Tuning a minibinder against a Bacteroidota peptidyl-prolyl cis-trans isomerase

The site on this Bacteroidota peptidyl-prolyl cis-trans isomerase mixes oily side chains with amides and charges, spread across helices, strands and loops. A binder must cover the nonpolar patches without stranding polar groups that would otherwise hydrogen-bond to water.

The target sequence: MKKVIYLVILVVLASCATDKDYIVTIHTTHGDMKAVLFDETPKHKENFIKLAKEGYFDSTLFHRVIKDFMIQGGDPNSKGTEPGARLGNGGPGYTVPAEFNKDLFHVKGALSAARQGDQVNPKKESSGSQFYIVQGKVWSEEELTVDMNKLGRAGQQMMQKPKNDSIKNMLINIYQTEGPNAYGKKLVELKDFIEEDMQVDVDKEIPQERLDAYTTIGGAPHLDDEYTVFGKVVEGLDVIDKIAAVETDRTDRPKENVVVTMEVEELPKKKITKLYGYEYPAEEK

The starting 89-residue minibinder: MEEFRAKGFTVLVEEEEDNTLRIEVEDDNGDRAVIYFNKENRGLDEDVQVWSIEEVRPSRVSGIRFIRLTLLLDDGRKLPVFFLFFLRV

Here is the predicted structure of the unmutated complex.
């Protein structure tokens, strides 16, 4: 009887301890965003909450902004800098081990950790502080079922053949007048010709869940399985678009500083779901 | 074999059989692209040099790295070769 009573009390206390979660409010000069952090990425979650509570991110900038891609911040060296200063190398002096999860991918609003490139970082460890929020774009199914690296290589090889000089000149002109997004889109339109000319297969498999999300919500699919996604914006998605649209310099730094502060609030999970529509994964044994 | 390093890129140019050059570009993420350039198709008998490599920065929308490799041919022509990678974050 006493052992059963202690077991019931322990279960109730454990439930209460796990019924709360954090909401991070990201205040910017362009408005507020609210984010949840995933329990599936506990190292990233714990680290980000710790830094936010310490004021580590306060007065930092979204120092790198690229339209239809992402907004990046969390460099402590960005605090109080004038526009034009070069940034992107700062952090807390440590990395976080990668926490890749197939169900956590780079849809619009994904909160993810920046990292050093594979040559110096083969384990793909995350920056201790630098993060980005995905803007992305809505992709067509055709664009998502193509390996863009293979297509780009095959397309370039196709263009080296003199018989294809007319196509090459057209692609160069599209690049020069409309930019690399239009060039890449044109390569996808030429996929069947490129595959036939080069005798290659540039198709790629994409999980249906990712295909559905990237064709509706949008995102940045090429980052998937290469960078840790550890949270998502649940309110203020329009603020991402406002920040991503600002004028930038040659280093993608906003010409007018986009200043960040953060607040952390602890709420019952049910209240987070009610206020923001976030659905928690079912608890598993 | 000739190696060229600039702006975080490594370019390796290696002559293979049949007057074919193997051109490999590797970015700082470890992504590689290889193309083959047949010198006979362009009427070339001699060396090809790397003139420059650069990322086309105004066109980085959607996180695509558009790389222009410029080759200097032995007859003085400059040929652009394009590589498509992704921006690191």
């Amino acid at each position: 009887m006493k052992k059963v009573i202690y077991l019931v009390i322990l279960v109730v206390l454990a439930s209460c301890a796990t019924d709360k979660d954090y909401i991070v409010t990201i205040h910017t000069t362009h408005g507020d965003m609210k984010a949840v952090l995933f329990d599936e990425t506990p190292k990233h979650k714990e680290n980000f909450i710790k830094l936010a509570k310490e004021g580590y991110f306060d007065s930092t900038l979204f120092h790198r902004v690229i339209k239809d891609f992402m907004i990046q911040g969390g460099d402590p060296n960005s605090k109080g800098t004038e526009p034009g200063a070069r940034l992107g190398n700062g952090g807390p002096g440590y990395t976080v081990p990668a926490e890749f999860n197939k169900d956590l991918f780079h849809v619009k609003g994904a909160l993810s950790a920046a990292r050093q490139g594979d040559q110096v970082n083969p384990k793909k460890e995350s920056s201790g502080s630098q993060f980005y929020i995905v803007q992305g774009k809505v992709w067509s199914e055709e664009e998502l079922t193509v390996d863009m690296n293979k297509l780009g290589r095959a397309g370039q090889q196709m263009m080296q053949k003199p018989k294809n000089d007319s196509i090459k000149n057209m692609l160069i002109n599209i690049y020069q007048t409309e930019g690399p997004n239009a060039y890449g889109k044109k390569l996808v339109e030429l996929k069947d010709f490129i595959e036939e000319d080069m005798q290659v297969d540039v198709d790629k498999e994409i999980p249906q869940e990712r295909l559905d999300a990237y064709t509706t919500i949008g995102g940045a699919p090429h980052l998937d399985d290469e960078y840790t996604v550890f949270g998502k914006v649940v309110e203020g998605l329009d603020v991402i678009d406002k920040i991503a649209a600002v004028e930038t310099d040659r280093t993608d730094r906003p010409k007018e500083n986009v200043v960040v502060t953060m607040e952390v609030e602890e709420l019952p999970k049910k209240k987070i779901t009610k206020l923001y529509g976030y659905e928690y994964p079912a608890e598993e044994k | 074999m000739e190696e060229f390093r600039a702006k975080g890129f490594t370019v390796l140019v290696e002559e293979e059989e049949d007057n074919t050059l193997r051109i490999e570009v590797e970015d700082d993420n470890g992504d590689r692209a290889v193309i083959y350039f047949n010198k006979e198709n362009r009427g070339l008998d001699e060396d090809v040099q790397v003139w420059s490599i650069e990322e086309v920065r105004p066109s980085r929308v959607s996180g695509i790295r558009f790389i222009r490799l410029t080759l200097l041919l032995d007859d003085g022509r400059k040929l652009p070769v394009f590589f498509l990678f992704f921006l690191r974050v």

Every effect comes from comparing modelled complexes, so structures and outcomes alike are computed, not measured. Each trial mutates the best binder so far, called the template, and is judged against it.

Trial 1 pairs Y36W with G63L and is predicted to be strongly unfavorable for binding. In the template, the backbone of Y36, on strand 4, hydrogen-bonds to target Q157, and loop residue G63 grazes target F69. The variant has no reliable docked position. Both mutations add bulk, which may not fit, but neither can be singled out. The template stays.

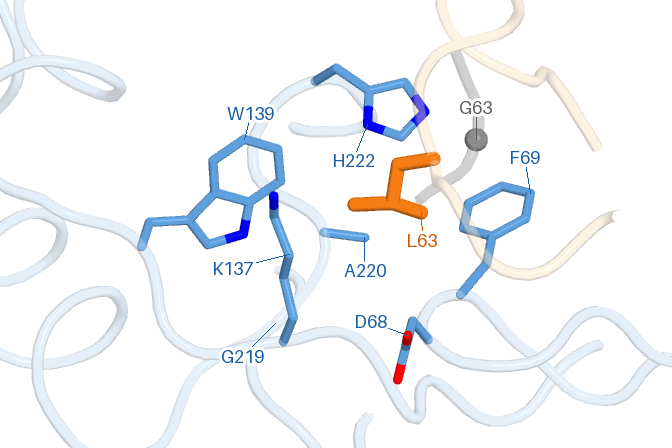
G63L near target D68, F69 and W139, with the old side chain in gray, the new one in orange and target residues in blue. Only one of the repeated predictions is pictured each time, with dashes for its possible hydrogen bonds; the text counts only contacts that most of the models share.

Trial 2 introduces I64Y and F85Y, and predicted binding improves. On strand 7, I64 only brushes target N181, whereas Y64 rests against target P180. Aromatic rings often stack well on proline, which may help here. Position 85, on strand 8, makes no lasting contact with either side chain. The backbones of binder Y36 and N38 also gain hydrogen bonds to target Q160, while R42 loses one. Both mutations enter the template.

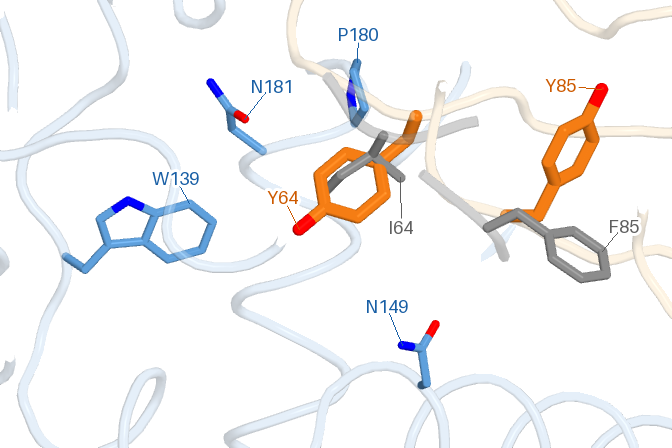
I64Y and F85Y with target W139, N149, P180 and N181.

Trial 3 makes F37V and S62A, and the variant's predicted affinity sinks below the template's. Position 37, on strand 4, still lies against target Q160, though valine offers less surface. In the loop, A62 keeps serine's backbone hydrogen bond to target K67 but gives up the hydrogen bond to target N181 and the packing on P180. Either change could be costly, and the pair is dropped.

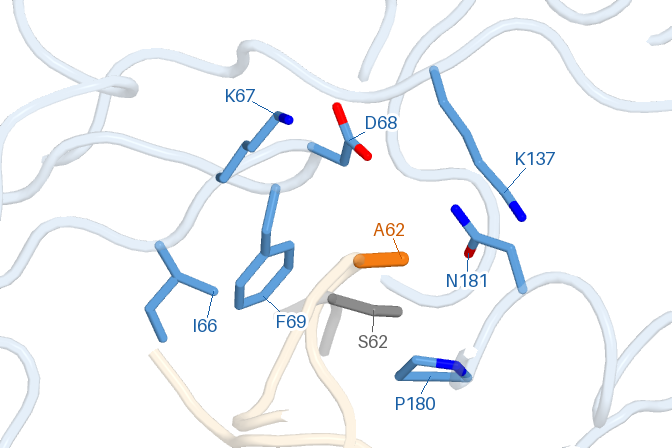
S62A with target K67, D68, P180 and N181.

With trial 4's F37W, V61M and L84I in place, the binder is expected to bind about the same. W37 largely loses touch with target Q160, and position 61, on strand 6, moves from target K67 and D68 to P180. On strand 8, I84 keeps leucine's contact with target Y183, adds Y175 and forms a backbone hydrogen bond to Q156. Binder Y36 and N38 lose their bonds to target Q160, so gains and losses may cancel. The template is unchanged.

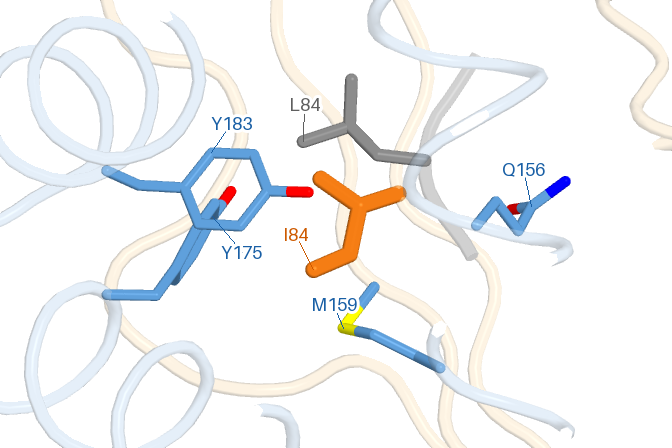
L84I with target Q156, M159, Y175 and Y183.

Trial 5, N29R with S62A, is predicted to be favorable for binding. Loop residue N29 hardly reaches target R64, but R29 lies against it. Arginines can stack their flat ends despite their like charges. A62 sheds the same contacts as in trial 3. Since both trials share a template and S62A, their opposite outcomes suggest that N29R helps, F37V hurts, or both. N29R and S62A are kept.

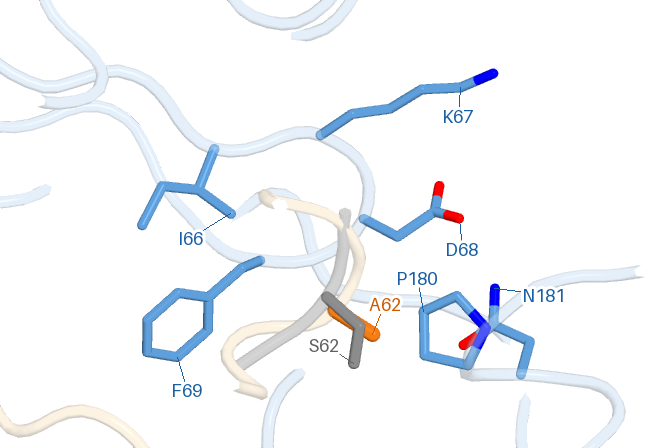
S62A beside target I66, K67, D68, P180 and N181.

After trial 6's N38D and R42M, modelled binding is sharply reduced. On strand 4, D38 lacks the backbone hydrogen bond that N38 makes to target Q160. In the nearby loop, R42 packs against target P162 and forms a salt bridge with D165, while M42 only leans on Q160. Binder Y36 also loses its bond to target Q157. Removing a positive charge and adding a negative one may unsettle this polar network. Neither mutation is kept.

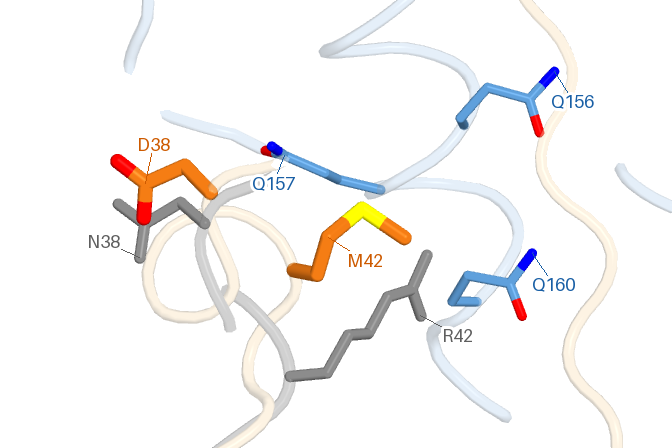
R42M and N38D with target Q156, Q157 and Q160, the old binder overlaid on the new pose.

Trial 7 combines Y64K, F82W and F83Y, and predicted affinity falls far below the template's. Beforehand, Y64 sits on target P180, while on strand 8 F82 meets target I172 and F83 skims Q156. Afterwards the model cannot place the binder with confidence. Losing one ring and enlarging two others could each disturb the fit. The template stands.

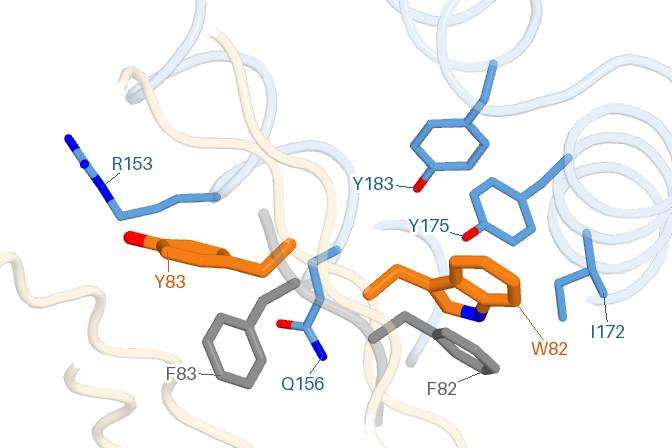
F82W and F83Y with target Q156, I172, Y175 and Y183.

Trial 8 brings D31Q, Y36K and F86N, and the binder is expected to bind much worse. On strand 4, Q31 loses aspartate's faint contact with target R64, and K36 keeps the backbone hydrogen bond to target Q160 but not the one to Q157. On strand 8, F86 covers target M148, N149 and H222. N86 leaves M148, stays on H222 and bonds to N149 through its backbone. Binder D28 also loses a salt bridge to target R86. The cost cannot be assigned to one mutation, and all are discarded.

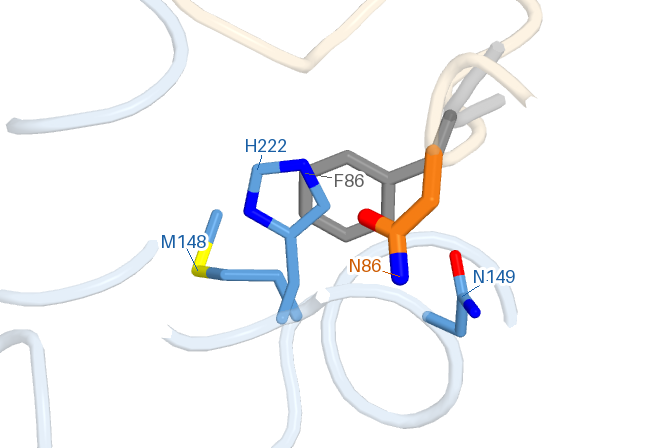
F86N with target M148, N149 and H222.

Trial 9, with R60T, R68Y and F86H, is favorable for binding in the model. On strand 6, T60 gives up arginine's salt bridge to target D252 and its neighboring hydrogen bonds, and just grazes target I66. On strand 7, R68 has no stable contact, but Y68 settles on target I172 and Y175, a nonpolar patch suited to a ring. H86 leaves target M148, stays on H222 and hydrogen-bonds to N149. The new contacts may outweigh the lost salt bridge, and all three mutations go forward.

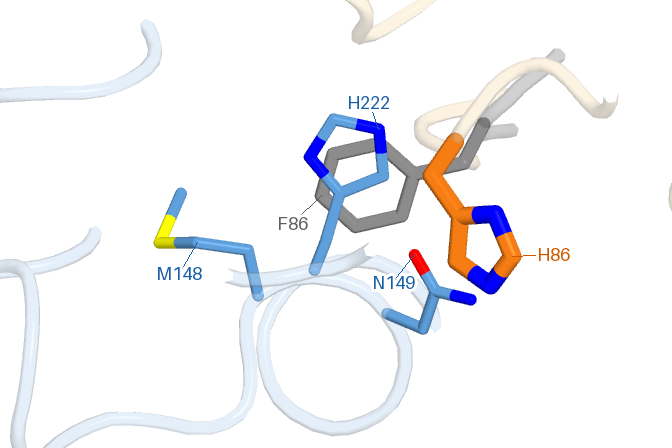
F86H with target M148, N149 and H222.

In trial 10, E55Q and Y85E leave predicted binding greatly reduced. Loop residue 55 loses a marginal contact with target Q176. Y85 only skims target N149, and E85 does the same with N149 and R153. Binder Y36 loses its bond to target Q160, and Y64 its packing on target H222, but the contacts do not explain so large a drop. The template is retained.

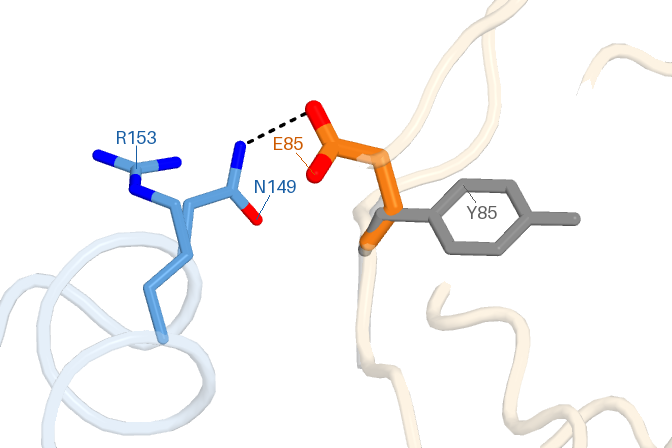
Y85E with target N149 and R153.

Trial 11 makes E40S, R57L and H86E, and predicted affinity rises above the template's. Loop position 40 stays clear of the target. On strand 6, L57 keeps arginine's backbone hydrogen bond to target Y175 and now packs against that residue too, a natural role for leucine. E86 loses the hydrogen bonds to target N149 but still lies against N149 and H222, so those bonds appear dispensable. The backbone of binder L87 gains a bond to target H222. The three mutations join the template together.

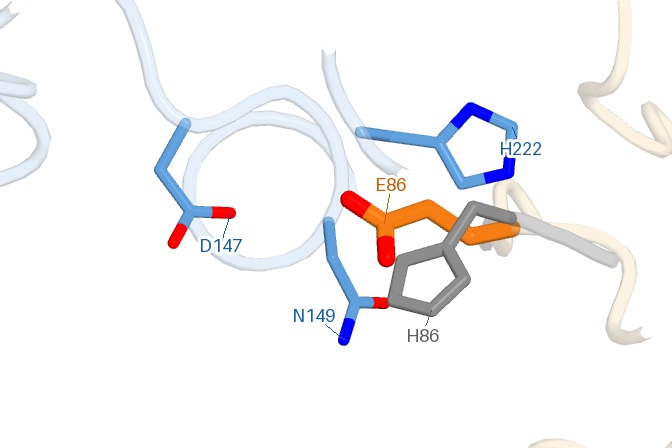
H86E with target D147, N149 and H222.

With F82R and L87A, in trial 12, the binder is predicted to bind far worse. F82 nestles among target M159, I172, Y175 and Y183, with a backbone hydrogen bond to Q156. R82 instead meets target P180 and N181, the binder shifts, and its Y36 loses the bonds to target Q157 and Q160. Loop residue A87 preserves leucine's contacts with target F69 and H222. That points to a charge being unwelcome in the oily patch, though F82R is not tested alone. Both mutations are dropped.

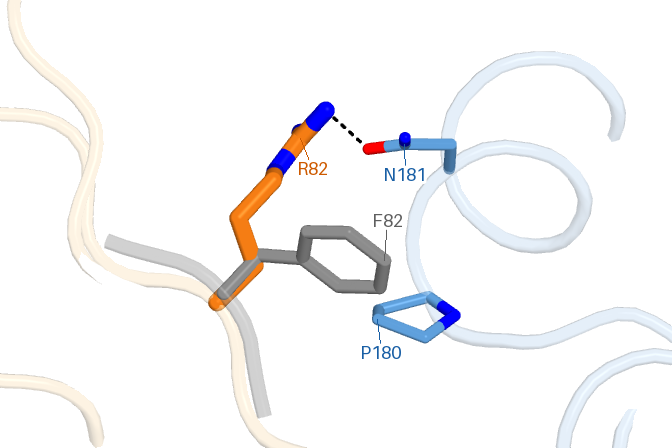
F82R with target P180 and N181, the old binder overlaid on the new pose.

Trial 13, K7Q with N41L, is predicted to be neutral for binding. Both are loop positions, and their contacts persist: residue 7 brushes target R250 and residue 41 rests on target Q160. Neither seems demanding about its side chain. The template stays.

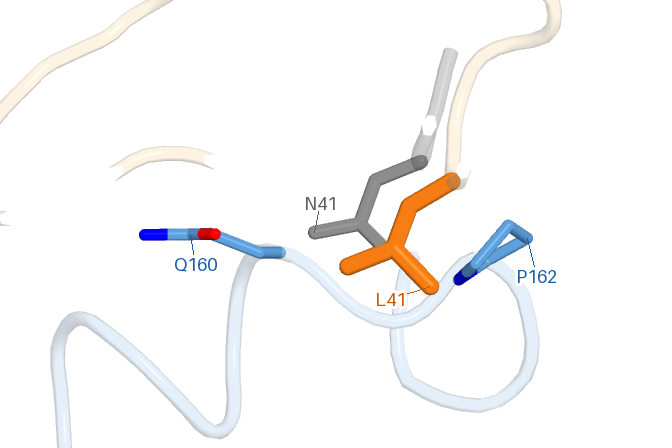
N41L with target Q160 and P162.

Following I23V and T60K in trial 14, computed binding is severely reduced. I23, on strand 3, has no regular target contact, and T60 only grazes target I66, yet the variant yields no trustworthy complex. The contacts offer no explanation, and charge alone is an unlikely one, since earlier templates carry R60. Neither mutation is adopted.

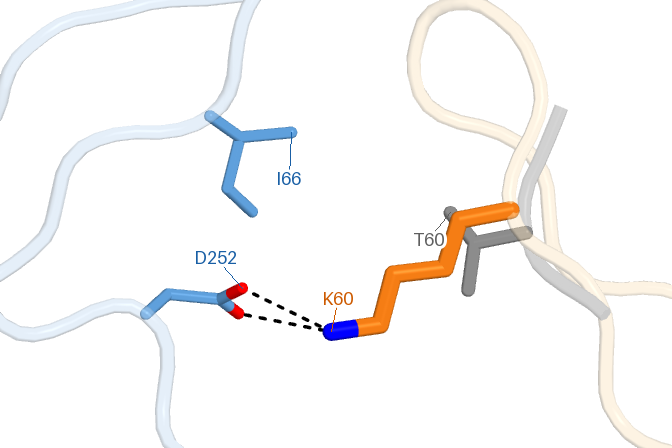
T60K with target I66 and D252.

Trial 15 makes L84I and R88S, and predicted affinity stays about level with the template's. I84 lies against target G152 just as leucine does. Loop residue 88 hydrogen-bonds to target R64 through its backbone, which serine can do as well as arginine. The template is unchanged.

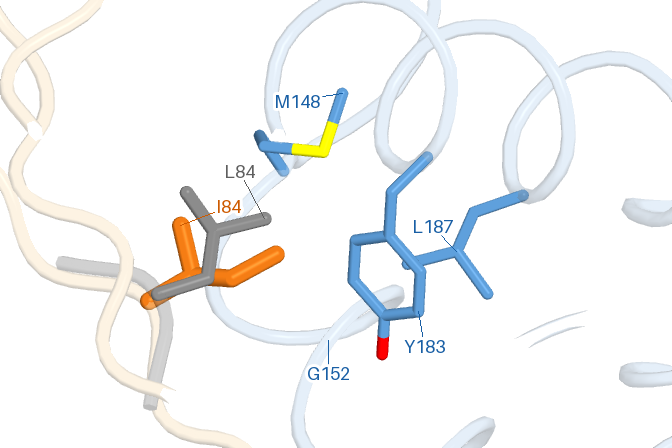
L84I with target M148, G152, Y183 and L187.

The best design is therefore the one from trial 11, predicted to bind far better than the start, with a confidently modelled interface. It carries N29R, E40S, R57L, R60T, S62A, I64Y, R68Y, F85Y and F86E.

Its sequence: MEEFRAKGFTVLVEEEEDNTLRIEVEDDRGDRAVIYFNKSNRGLDEDVQVWSIEEVLPSTVAGYRFIYLTLLLDDGRKLPVFFLYELRV

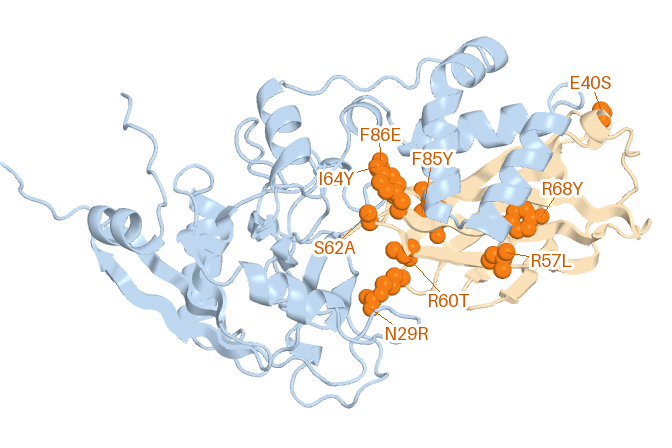
The final complex, with the target in pale blue, the binder in pale orange and side chains that differ from the start as orange spheres.

The predictions favor a binder that covers the target's nonpolar helical patch around I172, Y175 and Y183, using rings at binder positions 66, 68 and 82 and leucine at 57. Binder Y64 adds another ring, finally lodged against target W139 and M148. At the polar edge, the models favor keeping binder residues 36 to 38 as they are, with backbone hydrogen bonds to target Q157 and Q160, and R42 paired with target D165. The binder's terminal V89, never varied, sits among target F69, M70, Y132 and L223.

Binder positions 41, 84 and 88 look tolerant of the swaps tried, and 86 can be polar or acidic. The predictions argue against replacing F82 with a charged or larger residue, removing the charge at 42, altering Y36, or assuming that a residue with few contacts is free to change. Because every trial combines mutations, these preferences remain inferences.